# Nanobody edits against a LuxR C-terminal-related transcriptional regulator

The target was a LuxR C-terminal-related transcriptional regulator from a Pseudomonadota bacterium.

Target sequence: MPTETTQTHQGQGPNPGKELIENTTPNCRPNRHKPQAAASVKVTPREQEILSMVAKGQTSKMMGEHLGLSIRTIERHRANLLKKFSQKNSIALIQTALRHGLL

Starting nanobody (numbered sequentially along the chain): EVQLQESGGGLVQAGGSLRLSCAASGSISSAKLLGWYRQAPGKQREVVAVITKGGNPLYVDSVKGRFTISRDNAKNTVYLQMNSLKPEDTAVYYCNVQWYSGGYREEWGKGTLVTVSS

Backbone model:
């Protein structure tokens, strides 16, 4: 990984979220919203509960018993979460949720 | 900054077993997720298994029943026991550790090659 050099500057000083506007590479948008697009991903309160339970390793059956929902309903919520975050499995979902501050 | 070093890779016949180790240069006790990833030739890196701070293992379907992830906090080490290996398990395996306290941080190992011959 020959580009490892730049990560040391990512942690330089009080640079929290300071993203310069000169990101002018052809592939980059020079004009962007604030860098918290990931933090604004919306999940319902029920989806949030399910995310937390998935992270604890609970099965859909356990979640249904805890929430008073059918296993089918739990699995529908899990599928919607996977689709919403474009993730293939529960591990990738949990990691993405952690990065978005949802867990 | 914690550094991760994998070991235990090598050449093994299909049906065989290997145990991978990932030694951390510092404490990993506060990490929320520790895991193993792999990258086969021509493919993107994919998750294989993770273990939570609470000790809950999670696996992708293709390795369930064959692979076991574990951690030894006293040694700052994460393990992946790989049994019943198949040629499609051939990949470079990477260790990853993720922290979320005080902001997102992650570290990657340099990888260890696992080759499963038919």
């Amino acid at each position: 990984m020959p580009t490892e050099t730049t990560q040391t500057h990512q942690g330089q000083g009080p640079n929290p979220g300071k993203e310069l506007i000169e990101n002018t590479t052809p592939n980059c948008r020079p004009n962007r919203h604030k860098p918290q697009a990931a933090a604004s991903v919306k999940v319902t309160p029920r989806e949030q509960e399910i995310l937390s339970m998935v992270a604890k390793g609970q099965t859909s059956k356990m979640m249904g018993e805890h929430l008073g929902l059918s296993i089918r309903t739990i699995e529908r919520h899990r599928a919607n979460l996977l689709k919403k975050f474009s993730q293939k499995n529960s591990i990738a979902l949990i990691q993405t949720a952690l990065r978005h501050g949802l867990l | 900054e914690v550094q991760l070093q994998e070991s235990g890779g090598g050449l093994v016949q299909a049906g065989g077993s290997l145990r991978l180790s990932c030694a951390a240069s510092g404490s990993i006790s506060s990490a929320k997720l520790l895991g193993w990833y792999r990258q086969a030739p021509g493919k993107q890196r994919e998750v294989v298994a993770v273990i939570t701070k609470g000790g809950n293992p999670l696996y992708v379907d293709s390795v369930k029943g064959r692979f076991t992830i574990s951690r030894d906090n006293a040694k700052n080490t994460v393990y992946l026991q790989m049994n019943s290996l198949k040629p499609e398990d051939t990949a470079v395996y990477y260790c990853n550790v993720q922290w979320y306290s005080g902001g997102y941080r992650e570290e990657w190992g340099k990888g260890t090659l696992v080759t499963v011959s038919s």

All structures and binding effects here were predicted by computation, not measured in a lab.

## CDR3 and CDR2 around target R99 and I91

The first mutant was Y100->L, at a CDR3 tyrosine that rested against target L98 and R99. With it applied, predicted binding was about maintained, so the starting design remained the baseline. In a shifted pose, the leucine met target G101, while binder Y104 reached target L98 and binder K32 hydrogen-bonded to the backbone of target L103. These contacts may have offset the lost ring.

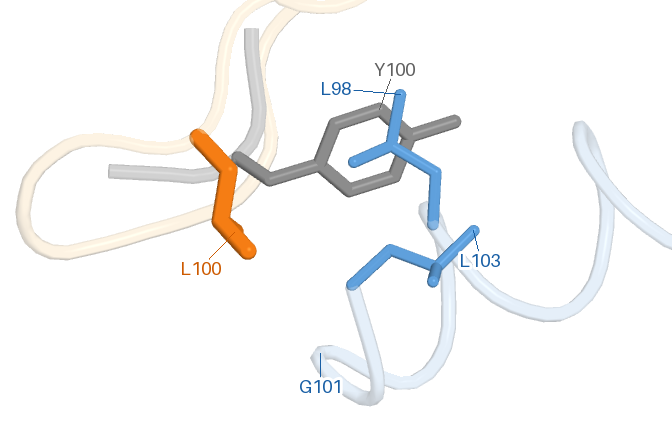
Y100->L with target L98, G101 and L103, showing the old side chain in gray, the new in orange and target residues in blue. Only one of the repeated predictions is pictured each time, with dashes for its possible hydrogen bonds; the description keeps to bonds found in a majority of the models.

Next came L58->D in CDR2, where the leucine lay against target G57 and I91. The predicted outcome for target engagement was a large loss. No reliable pose emerged, but a carboxylate is costly to strip of water and probably suited this nonpolar spot poorly.

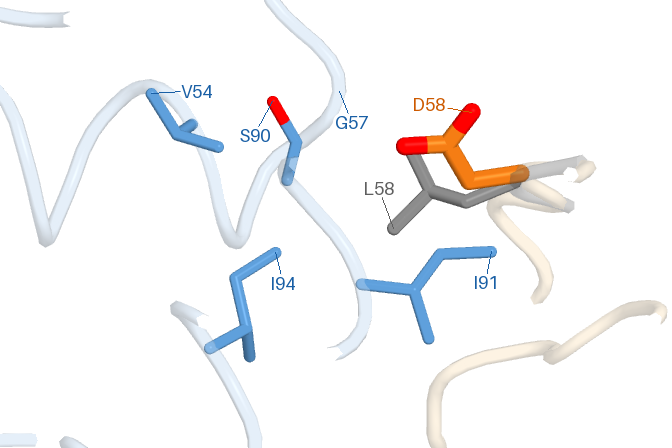
L58->D overlaid on the baseline pose, with target V54, G57, I91 and I94.

Y104->R replaced a CDR3 tyrosine that both packed against and hydrogen-bonded to target R99. The modelled target found this an essentially unchanged partner, and the baseline stood. The arginine sat near the like charge of R99, but the binder moved and its R45 gained packing and a backbone hydrogen bond at target P14, possibly compensating.

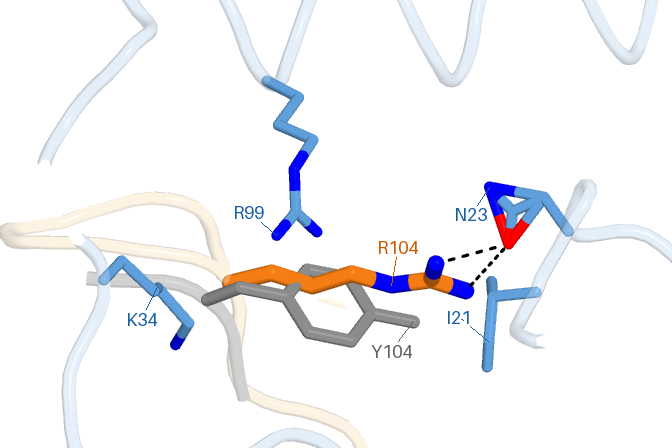
Y104->R with target I21, N23, K34 and R99.

The next mutant combined N56->Y, W99->Y and Y100->L. Binder N56 touched target K56, W99 had no consistent contact, and Y100 leaned on target L98 and R99. I'd call the trio neutral for predicted binding, and it was not kept. In the shifted pose, Y56 still met the lysine, while neither Y99 nor L100 held a steady contact. Opposing effects could have cancelled.

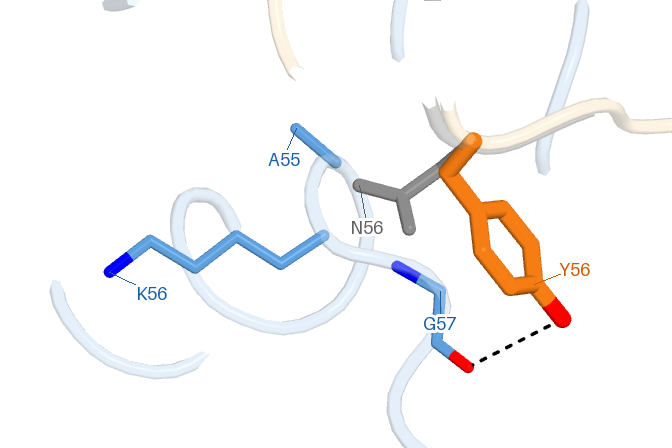
N56->Y from the combined mutant, with target A55, K56 and G57.

Q98->W changed a CDR3 glutamine that only grazed target Q95 and R99. In silico, it lowered affinity and was dropped. With no dependable pose to inspect, I could only guess that the indole was too bulky there.

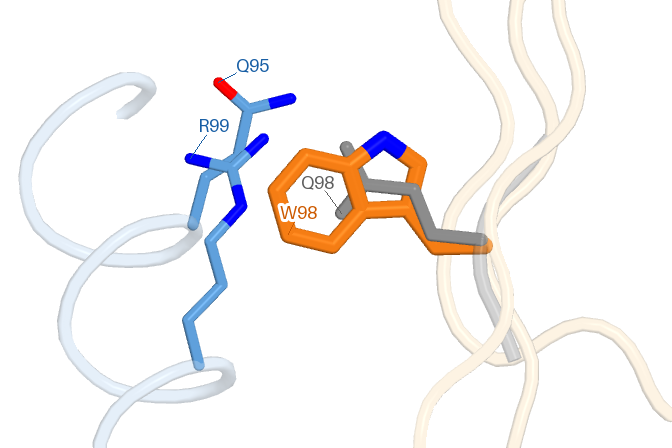
Q98->W overlaid on the baseline pose, with target Q95 and R99.

L58->S, Y100->H and Y104->D came together, replacing the binder's contacts with target G57 and I91, with L98 and R99, and with R99, respectively. Predicted binding was reduced, and the baseline held. No trustworthy pose was found. Losing so much hydrophobic surface may have outweighed any attraction between the aspartate and R99, but no single edit could be blamed.

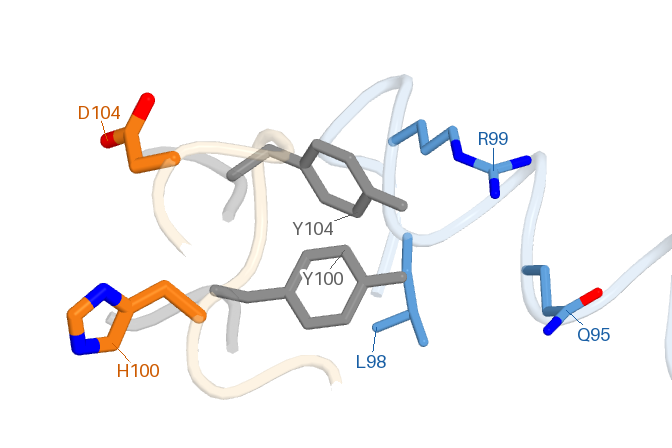
Y104->D and Y100->H overlaid on the baseline pose, with target Q95, L98 and R99.

## CDR2 beside target K56

N56->Y was then tried alone, at the asparagine touching target K56. The predicted outcome was an improvement, and this became the baseline. The pose shifted, with the tyrosine against the same lysine. A ring probably offered a broader surface for the lysine's long aliphatic chain. In the earlier trio, the accompanying CDR3 edits had apparently masked this benefit.

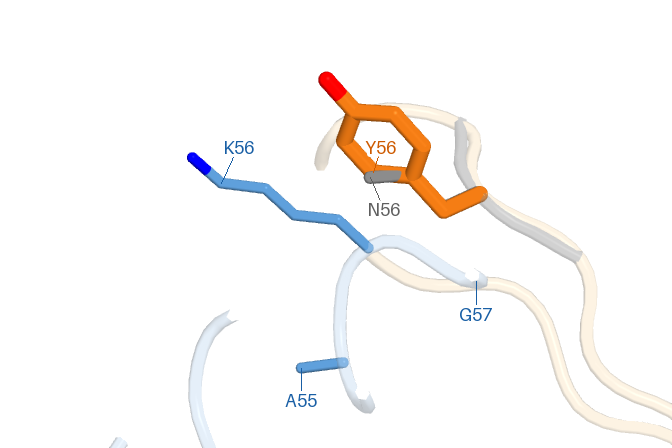
N56->Y with target A55, K56 and G57.

Y56->W exchanged that ring on target K56 for a larger one. The target was predicted to find this about as tight a partner, so tyrosine stayed. Tryptophan kept the lysine contact in an adjusted pose, suggesting that either aromatic face would serve.

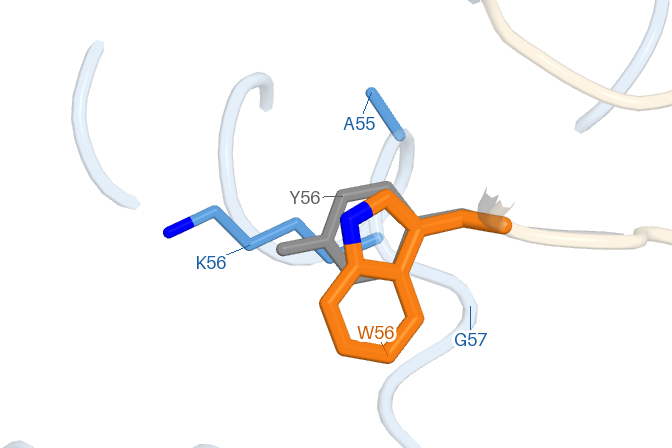
Y56->W with target A55, K56 and G57.

## CDR3 and the edge of the interface

E106->Y altered a CDR3 residue with no regular target contact. I'd call it neutral for modelled binding, and it was not carried forward. As the pose moved, the tyrosine reached target P26, binder L33 traded target L98 for I94, and binder T52 gained packing and a backbone hydrogen bond at target A55. Binder Y100 lost target R99, so gains and losses plausibly balanced.

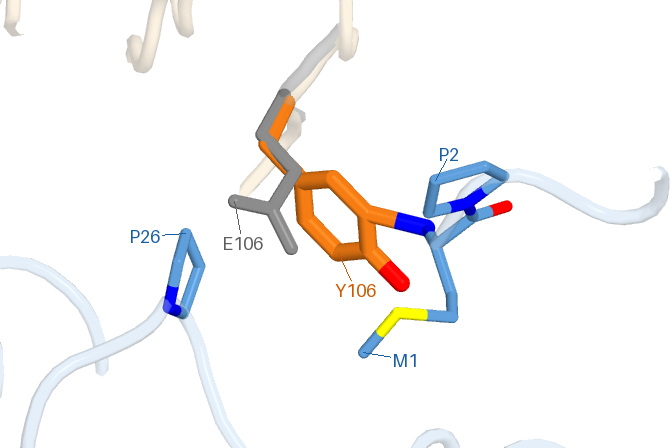
E106->Y with target M1, P2 and P26.

G102->Q, Y104->F and E106->Q were made together. Of the old residues, only Y104 had steady contacts, packing and hydrogen-bonding with target R99. In silico, the set raised affinity, and all three edits entered the baseline. In the new pose, F104 stayed against R99 without the hydrogen bond, and neither glutamine engaged the target consistently. That bond seemed dispensable, but the contacts did not explain the gain or show which edit produced it.

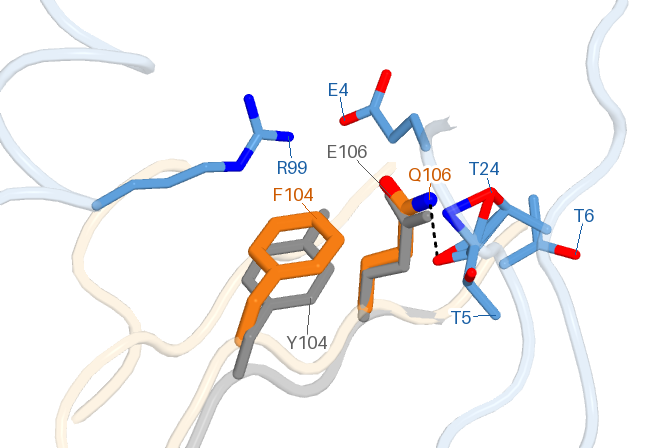
Y104->F and E106->Q with target E4, T5, T6, T24 and R99.

## CDR2 and CDR1 along target I91 to L98

V50->Y enlarged a CDR2 residue nestled against target I91. With it applied, predicted binding was sharply reduced, and valine stayed. The tyrosine kept I91 and even added a hydrogen bond to target Q95. However, the pose shifted and binder L58 lost the contact it had by then formed with target V54. The ring likely disturbed a close fit, costing more than the new bond returned.

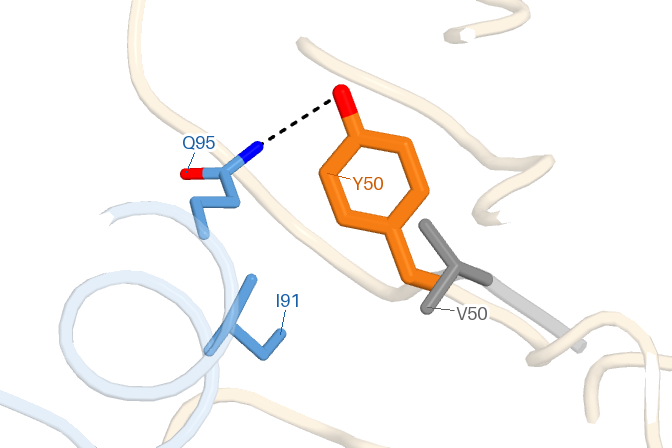
V50->Y with target I91 and Q95.

K32->Q changed a CDR1 lysine lying against target L98. The computed outcome was an improvement, making this the baseline. Glutamine kept that contact as the pose adjusted. Removing a charge from beside a leucine, on a stretch of target that also carried the positive R99, may have helped.

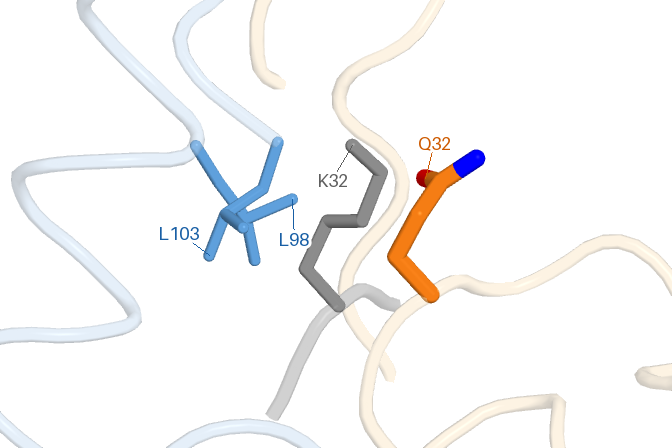
K32->Q with target L98 and L103.

Q32->F then replaced the glutamine on target L98. The modelled target found this a looser partner, so Q32 stayed. Phenylalanine still touched L98 in a shifted pose, leaving no obvious explanation in the contacts. Perhaps the position suited a flexible, neutral polar chain better than a rigid ring.

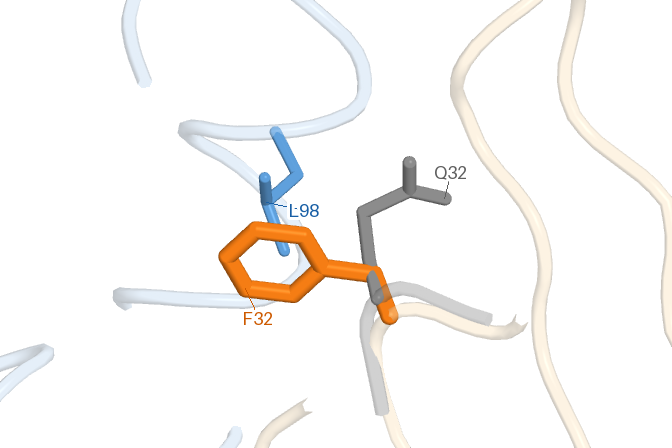
Q32->F with target L98.

## CDR2 and CDR3 at target K56, Q95 and I91

Y56->E put an acid in place of the ring on target K56. I'd call it a loser for predicted binding, and it was discarded. The pose moved, and glutamate touched the lysine without forming a salt bridge. Together with the asparagine and tryptophan results, this suggested that aromatic surface mattered more here than opposite charge.

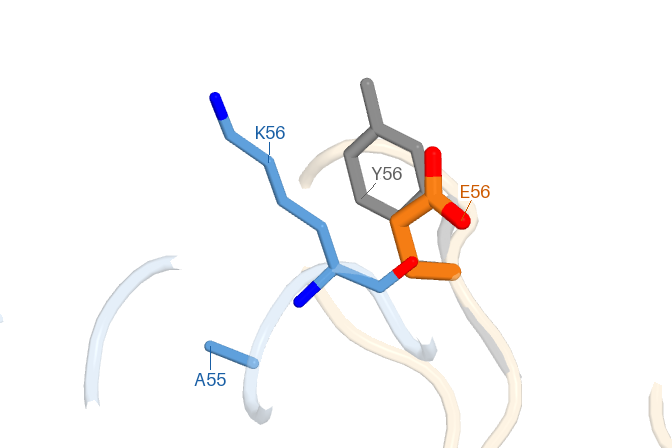
Y56->E with target A55 and K56.

Q98->H replaced a glutamine that, in this baseline, hydrogen-bonded to target Q95. In silico, it lowered affinity and was not kept. The binder shifted and histidine made no lasting contact. Like tryptophan earlier, a ring apparently could not stand in for the slim, flexible amide.

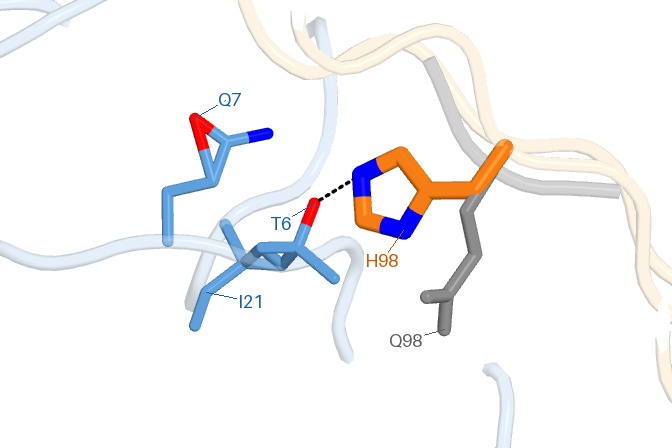
Q98->H with target T6, Q7 and I21.

L58->K changed the leucine now seated against target V54 and I91. With it applied, predicted binding was reduced, and leucine stayed. The lysine packed against target I91 and I94 but brought its charge near target R78. The pose shifted, and binder Q98 lost its hydrogen bond to target Q95. Repulsion may have contributed, but since aspartate had also fared badly, the broader need was probably a nonpolar side chain.

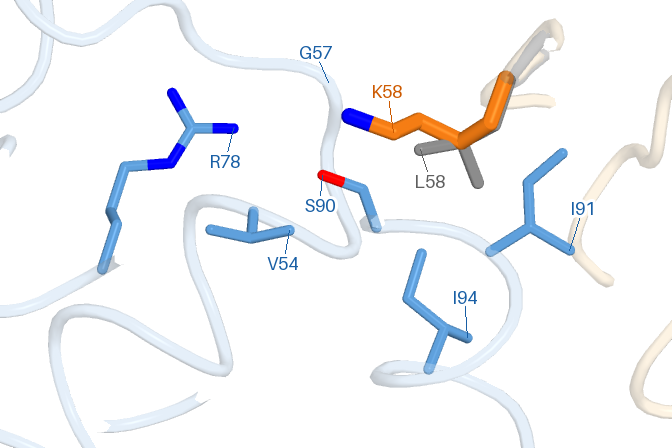
L58->K with target V54, R78, I91 and I94.

## What this target wants from a binder

The best design carried K32->Q, N56->Y, G102->Q, Y104->F and E106->Q. It was predicted to bind far better than the start, with moderate confidence in the modelled interface.

Final sequence: EVQLQESGGGLVQAGGSLRLSCAASGSISSAQLLGWYRQAPGKQREVVAVITKGGYPLYVDSVKGRFTISRDNAKNTVYLQMNSLKPEDTAVYYCNVQWYSQGFRQEWGKGTLVTVSS

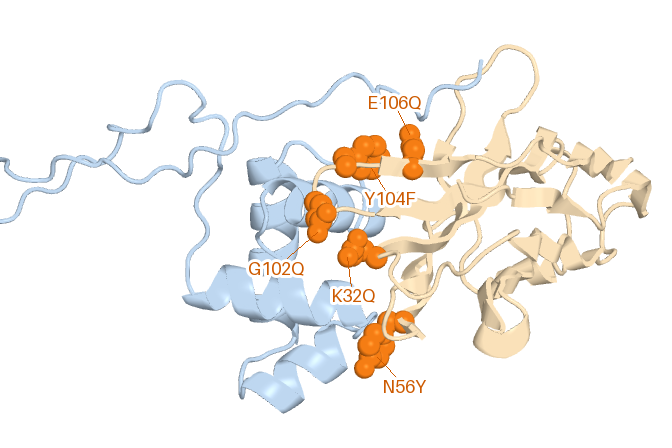
The final complex, with the target pale blue, the binder pale orange and side chains differing from the start as orange spheres.

The predictions favored an aliphatic cluster around target I91, made of binder V47, V50 and L58, with L58 also covering target V54. Target Q95 took hydrogen bonds from binder Y37 and Q98, while binder L33 packed against both Q95 and L98. V47, Y37 and L33 were never edited, so their roles were inferred from contacts alone.

Around that core, the predictions favored tyrosine or tryptophan at binder position 56 against target K56, and glutamine at 32 beside target L98. Binder Y100 lay against target L98 and R99, and F104 against R99, though both positions tolerated a non-aromatic substitution when the pose adjusted.

They disfavored either charge at binder position 58, an acid at 56, and the rings tried at 32, 50 and 98. Overall, preserving the close nonpolar fit and the bond from binder Q98 looked more useful than adding a hydrogen bond at the cost of bulk, or trading a ring for a complementary charge.